# Design review: a nanobody against a stress-response A/B barrel protein

The starting design was a nanobody modelled against a stress-response A/B barrel domain-containing protein from Eubacteriales.

Target sequence: MVKHIVFWNVRNDDQKKHNMEEMKKRLTALVGKVDGLISAEVGFNFNEKGYDLALYSIFKDKASLDGYQVHPDHLKVKEFVHSVITDRAVVDFEF

Starting nanobody: ELQLVESGGGLVQAGGSLTVSCAASGFLDSDTIMGWSRQAPGKERELVAAIRYNGKADYADTVKGRFTISRDNAKNTLYLQMNSLKPEDTAMYYCAAIETVYNGITSLERFYWGQGTQVTVSG

Predicted complex (target, then binder):
């Protein structure tokens, strides 16, 4: 199985909290739409410093994560995420 | 800077076929995802198909089995073969690319769009 972990910062404007909540809603809704996406959790950092939020997701295998990158529902979510973030870091690993 | 130019749009009768093309100028690395979106009058833009450098592709449910995306990496050209066209496929078709730009341990994604090519399905 594969873990796909992403950290983001969201732009600091009056929509920041709304945009973080919308990211969580859209990212978690992909479970059941994307083949091989087993689970997706989004958490908000309760500390003032560090990244604003994280995705913790689990895929069946590397091929499923590869398919996720071109999945139309995920690409629509990615377009929204791109429109509101200022920074991103990713780690992918097998377990 | 990546630039995308679409071509091949036109008028076609329902049930017909059409291929649209997208010429990319600039550098395309193996992480770049390319795709097609469309926008019909009065409707929101819809992602139609996407493809990776290695040829792995996926499609919106509305076009699965009718449309085929492909890319020629040597020519930096993206194609969309559209078969069994319906009047509801009438739209402006936009080529798109998603580039991942790395800065040390972090990354950002950049979206690029072409100017579009009109496909009109009559009948």
């Amino acid at each position: 199985m594969v873990k796909h972990i992403v950290f983001w910062n969201v732009r600091n404007d009056d929509q920041k909290k709304h945009n973080m909540e919308e990211m969580k809603k859209r990212l978690t809704a992909l479970v059941g739409k994307v083949d091989g996406l087993i689970s997706a959790e989004v958490g908000f950092n309760f500390n003032e410093k560090g990244y604003d939020l994280a995705l913790y997701s689990i895929f069946k295998d590397k091929a499923s994560l590869d398919g996720y990158q071109v999945h139309p529902d995920h690409l629509k979510v990615k377009e929204f995420v791109h429109s509101v973030i200022t920074d991103r870091a990713v780690v992918d690993f097998e377990f | 800077e990546l630039q995308l130019v679409e071509s091949g749009g036109g008028l076609v009768q329902a049930g017909g076929s059409l291929t649209v093309s997208c010429a990319a100028s600039g550098f395309l690395d193996s992480d770049t995802i390319m795709g097609w979106s469309r926008q019909a009058p009065g409707k929101e833009r819809e992602l139609v198909a996407a493809i990776r450098y290695n040829g792995k592709a996926d499609y919106a449910d509305t076009v699965k089995g009718r449309f085929t995306i492909s890319r020629d990496n040597a020519k930096n050209t993206l194609y969309l073969q559209m078969n069994s066209l319906k009047p509801e496929d009438t739209a402006m078709y936009y080529c798109a690319a998603i580039e991942t730009v790395y800065n040390g341990i972090t990354s950002l994604e950049r979206f690029y769009w072409g100017q579009g090519t009109q496909v009109t399905v009559s009948g």

Residues are numbered sequentially along each chain, without an antibody scheme. The binder's CDR1, CDR2 and framework residue Leu47 lay against the target's largely helical stretch from Asp66 to Leu75, while framework Arg45 paired with target Glu79. CDR3 reached from the target's helical Lys78, Glu79 and His82 to its strand residues Asp87 and Arg88.

All structures and outcomes came from comparing computed predictions, and none was measured. Each design was made from the best one so far, called the template, and judged against it.

## 1. I33Q + F111Y

Binder Ile33 in CDR1 had rested against target Gln69, and Phe111 in CDR3 against target Lys78, Glu79 and His82. Owing to I33Q + F111Y, the complex was predicted to weaken sharply, and the template was kept. No reliable pose emerged. Adding polar groups at two hydrophobic contacts may have been costly, but the two effects could not be separated.

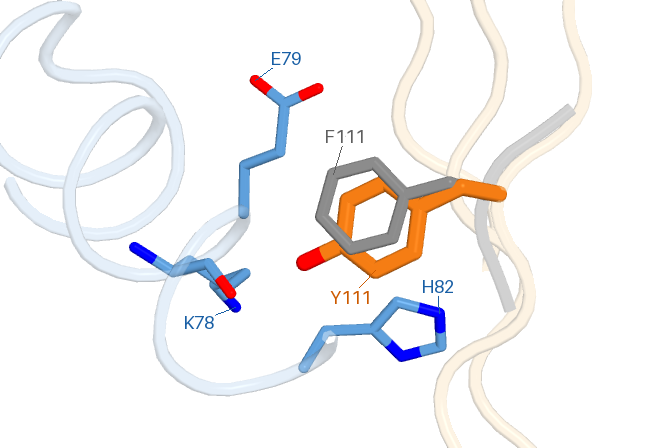
F111Y laid onto the template's pose, with the old side chain gray, the new one orange, and target Lys78, Glu79 and His82 blue. Dashes in these pictures mark polar contacts in a single prediction; the text counts only contacts that most of the models share.

## 2. T106D

Thr106 in CDR3 had leaned on target Asp87 and hydrogen-bonded to it. The model estimated that T106D diminished binding, so it was dropped. The binder could not be placed with confidence, but replacing a hydroxyl with a carboxylate beside Asp87 plausibly turned a hydrogen bond into repulsion.

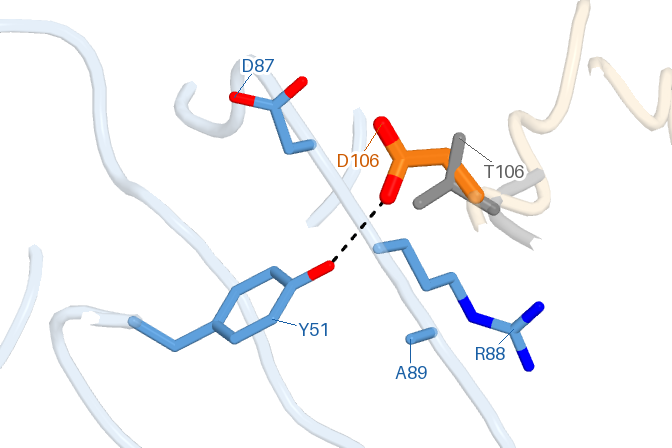
T106D with target Tyr51, Asp87, Arg88 and Ala89.

## 3. K56H

Lys56 in CDR2 had lain across target Asp66 and Gly67. With K56H in the binder, the complex was expected to be about as stable as before, and the template stood. Histidine formed a hydrogen bond to Asp66, which perhaps only made up for the lost packing.

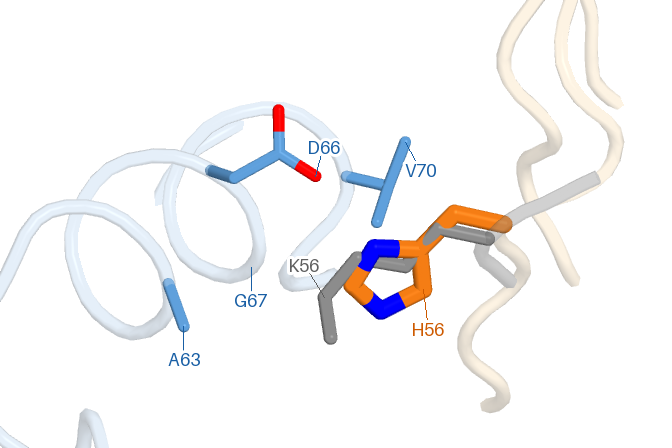
K56H with target Ala63, Asp66, Gly67 and Val70.

## 4. D58Q

Asp58 in CDR2 had touched target Val70, His71 and Pro72. Under D58Q, predicted affinity hardly moved, and the mutation was not retained. Glutamine hydrogen-bonded to the backbone of target Gly67 and kept Val70 and His71, but left Pro72. The gains and losses apparently balanced.

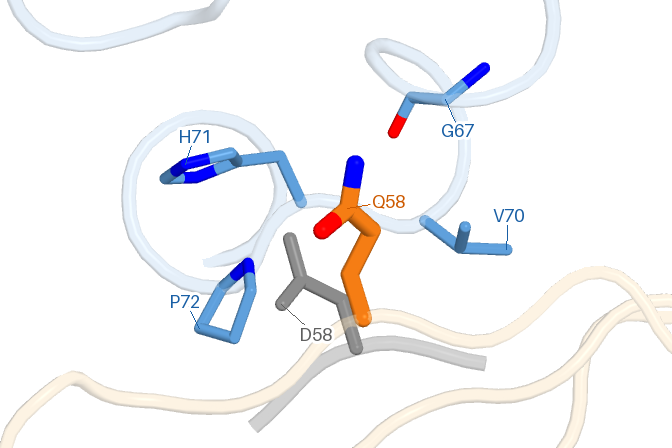
D58Q with target Gly67, Val70, His71 and Pro72.

## 5. D58Q + R110T

The same mutation of Asp58 was paired with one at binder Arg110, which had only grazed target His82. With D58Q + R110T, the modelled complex held about as before, leaving the template unchanged. Gln58 again bonded to the target's Gly67 backbone, and Thr110 stayed at the fringe of His82, suggesting that the arginine had contributed little.

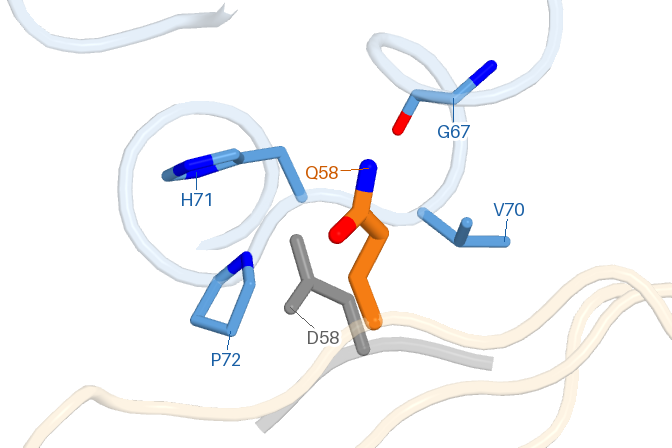
D58Q in the double mutant, with target Gly67, Val70, His71 and Pro72.

## 6. T106Q + E109S

Binder Thr106 had bonded to target Asp87, while Glu109 had made a salt bridge with target Lys78 and a backbone hydrogen bond to His82. The model estimated that T106Q + E109S greatly diminished binding, and the pair was discarded. There was no trustworthy pose to inspect. Losing both the threonine hydroxyl and the acidic partner for Lys78 may have unseated CDR3.

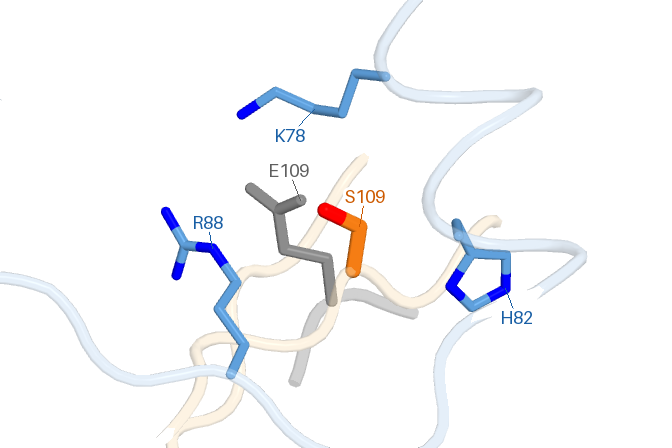
E109S laid onto the template's pose, with target Lys78, His82 and Arg88.

## 7. K56N + S107W

Binder Lys56 had touched target Asp66 and Gly67, and Ser107 had held target Arg88 by hydrogen bonds, including one between backbones. Once the binder acquired K56N + S107W, the complex was expected to be roughly as stable, and the template stayed.

The pose shifted, however. Asn56 had no lasting partner, Trp107 merely brushed Arg88, and binder Leu47 and Ala50 lost their contacts. New packing of binder Ile33 on target Asp66 and Val70, and of binder Ser37 on target Pro72, may have compensated.

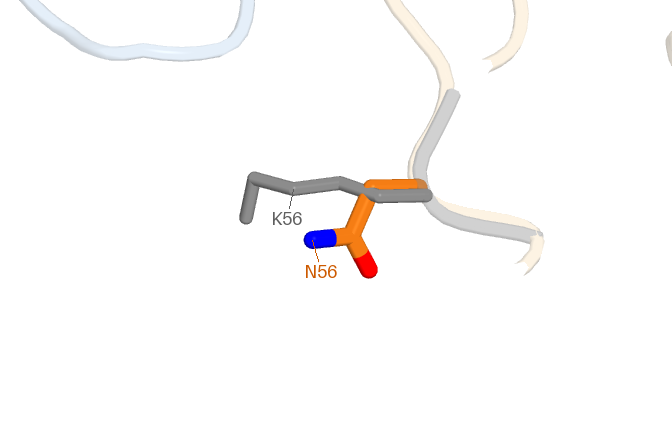
K56N with the template laid onto the new pose and no target residue near enough to draw.

## 8. E109D

Binder Glu109 had lain along target Lys78 and paired with its charge. Under E109D, predicted affinity moved upward, and this design became the template. Aspartate kept the Lys78 salt bridge and the backbone hydrogen bond to target His82, and added a salt bridge with target Arg88. Binder Leu108 also gained contact with target Thr86. The shorter side chain probably placed its carboxylate where both basic residues could share it.

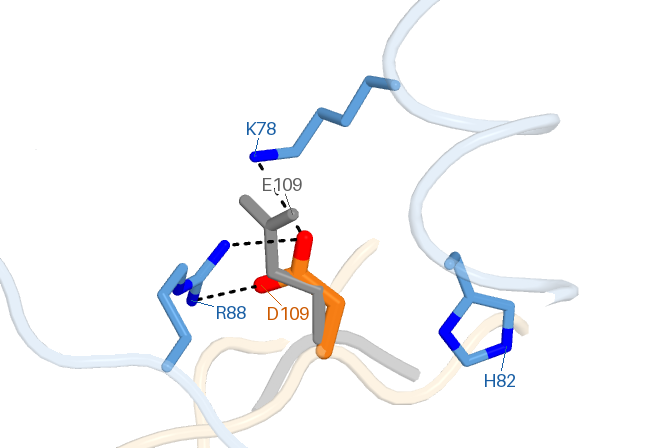
E109D with target Lys78, His82 and Arg88.

## 9. K56V

In the new template, binder Lys56 rested on target Gly67. Owing to K56V, the complex was predicted to strengthen, and the mutation was carried forward with E109D. Valine only skimmed target Asp66, Gly67 and Val70, so the contacts did not explain the gain. A compact nonpolar residue may suit this edge better than the polar ones tried.

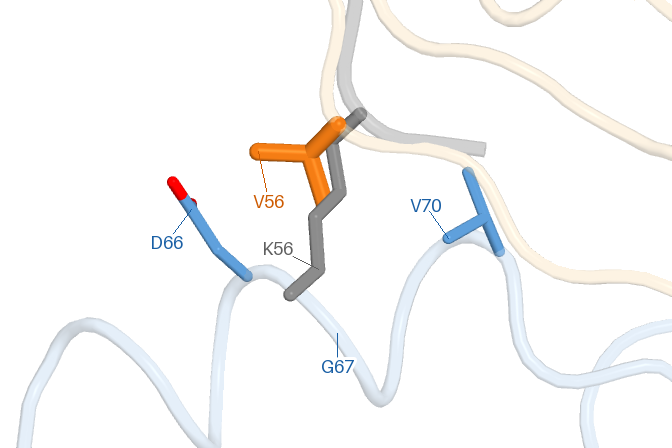
K56V with target Asp66, Gly67 and Val70.

## 10. R52Q

Arg52 in CDR2 had formed a salt bridge with target Asp66 and also touched Gln69 and Val70. The model estimated that R52Q left binding essentially unchanged, and it was not adopted. Glutamine stayed against Val70 and bonded to the Asp66 backbone, while binder Asn54 lost its hydrogen bond to Asp66. The salt bridge therefore seemed dispensable.

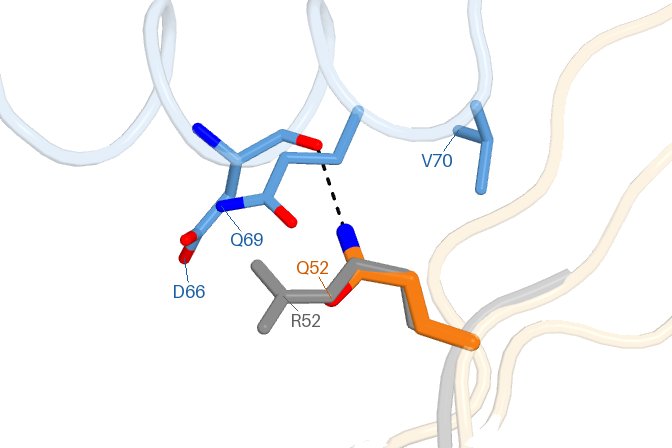
R52Q with target Asp66, Gln69 and Val70.

## 11. R52A + D58N

Binder Arg52 had spanned target Asp66, Gln69 and Val70, and Asp58 had met target Val70, His71 and Pro72. With R52A + D58N, the complex was expected to be far more stable, and this design became the template.

Ala52 scarcely reached Val70, which binder Ile33 now contacted. Asn58 hydrogen-bonded to the target's Gly67 backbone while staying against Val70 and His71. Binder Asn54 and Ile98 lost their contacts with target Asp66 and Lys78, respectively. Removing the bulky arginine may have let the binder settle around Val70. Neither mutation was tried alone, however, and Gln58 had also bonded to Gly67 without a predicted benefit.

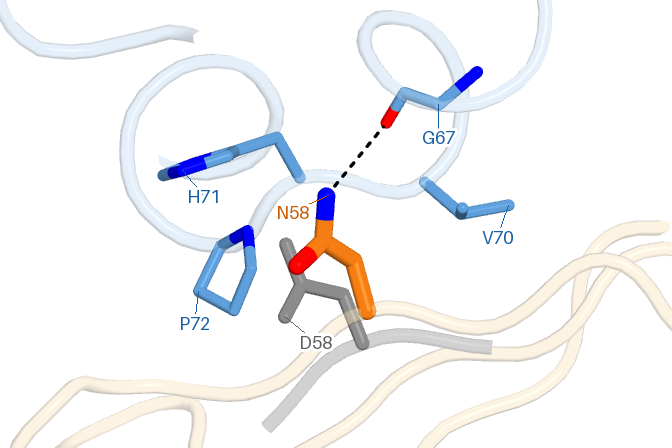
D58N with target Gly67, Val70, His71 and Pro72.

## 12. S107D

Binder Ser107 had hydrogen-bonded to target Arg88, in part backbone to backbone. Under S107D, predicted affinity moved steeply downward, and the template was kept. Aspartate did not pair with Arg88 and only grazed target His82, while binder Thr106 and Leu108 both lost hold of target Asp87. Since uncharged tryptophan had been tolerated in design 7, albeit in a shifted pose, the likely problem was negative charge near Asp87.

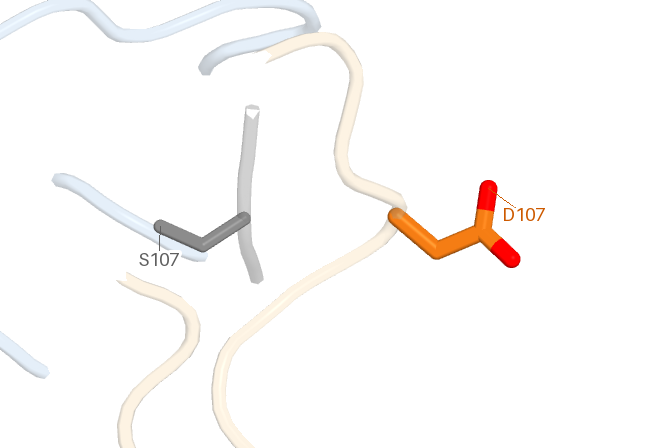
S107D with the template laid onto the new pose and no target residue within drawing range.

## 13. T106W

Binder Thr106 had nestled against target Asp87 and Arg88, hydrogen-bonding to the former. Owing to T106W, the modelled complex weakened, so threonine stayed. Tryptophan still touched Asp87 but gave up the hydrogen bond and the Arg88 contact. Together with T106D, this suggested a site suited to a small, neutral hydrogen-bond donor.

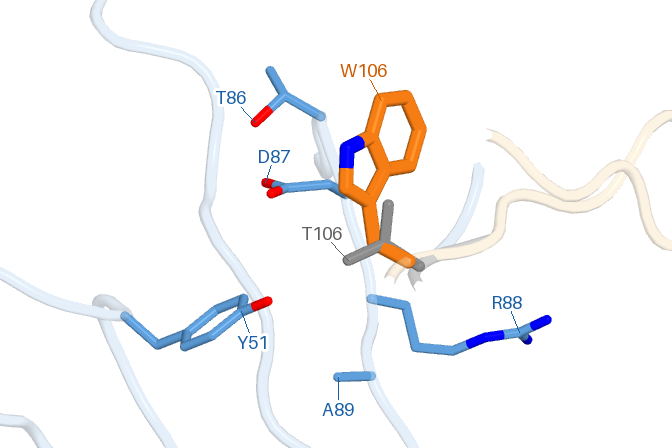
T106W with target Tyr51, Thr86, Asp87, Arg88 and Ala89.

## 14. A57D

Ala57 in CDR2 had made only glancing contact with target Val70. The model estimated that A57D did not appreciably change binding, and it was left out. Aspartate remained just as peripheral, although binder Asn58 picked up target Pro72. The added charge was probably too far from the interface to matter.

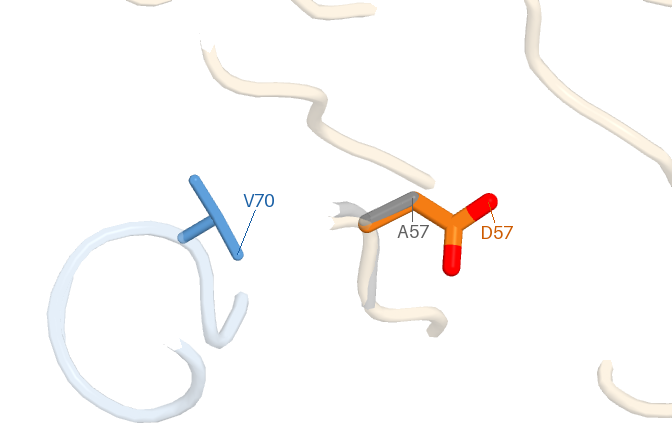
A57D with target Val70.

## 15. I33Y

Binder Ile33 sat against target Val70 in the template. Given I33Y, the complex was expected to be less stable, and isoleucine was retained. Tyrosine touched target Gln69 as well as Val70, so the contacts alone did not account for the decline. Its larger, more polar side chain may have fitted the helix surface less comfortably.

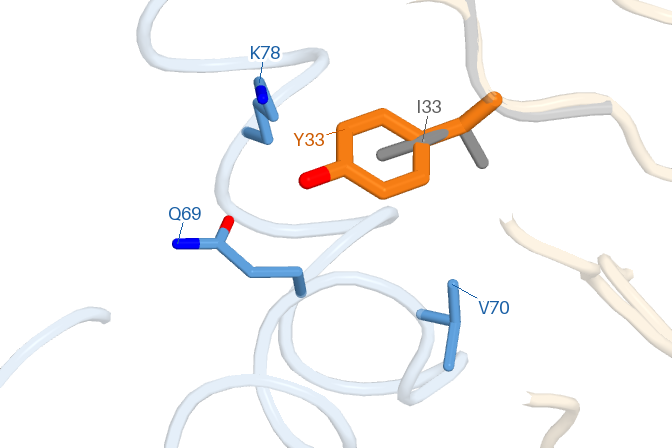
I33Y with target Gln69, Val70 and Lys78.

## 16. F111T

Binder Phe111 had covered target Lys78, Glu79 and His82. Under F111T, predicted affinity moved downward, and the template stood. Threonine kept no consistent contact with the target. It was probably too short to replace a ring that could lie against histidine and the aliphatic parts of the charged side chains.

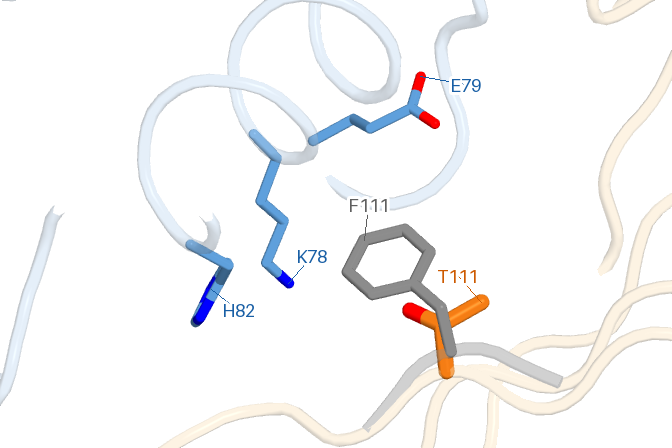
F111T with target Lys78, Glu79 and His82.

## The best design and what this target wants

Design 11 was the best overall, carrying R52A + K56V + D58N + E109D. It was predicted to bind far better than the start, with a confidently modelled interface.

Final nanobody: ELQLVESGGGLVQAGGSLTVSCAASGFLDSDTIMGWSRQAPGKERELVAAIAYNGVANYADTVKGRFTISRDNAKNTLYLQMNSLKPEDTAMYYCAAIETVYNGITSLDRFYWGQGTQVTVSG

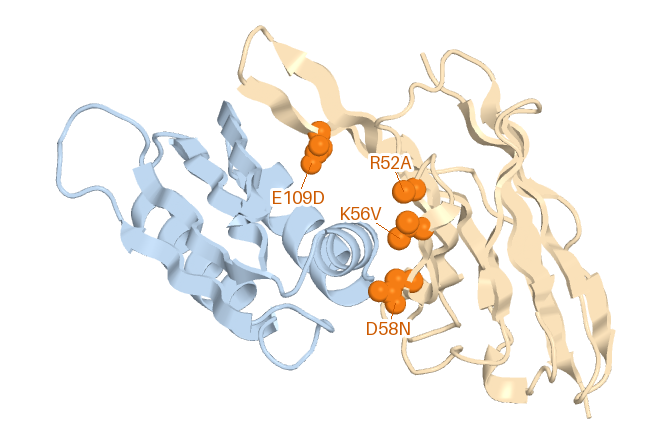
The final complex, with the target pale blue, the binder pale orange and the side chains changed from the start as orange spheres.

The predictions favored a CDR3 that joined the target's helix to its strand. Binder Thr106 and Ser107 offered small, neutral hydrogen-bonding side chains to target Asp87 and Arg88, and Leu108 lay along target Ile85 to Asp87. A short acid at binder position 109 bridged target Lys78 and Arg88, while phenylalanine at 111 covered the helix.

Around target Val70, they favored aliphatic binder residues: Ile33, Ala50 and Val56, with Leu47 on target Pro72 and Leu75. Alanine at binder position 52 and asparagine at 58 were favored as a pair, and positions 57 and 110 tolerated the mutations tried. The predictions argued against acids at binder positions 106 and 107, large aromatics at 33 and 106, and a small polar residue at 111.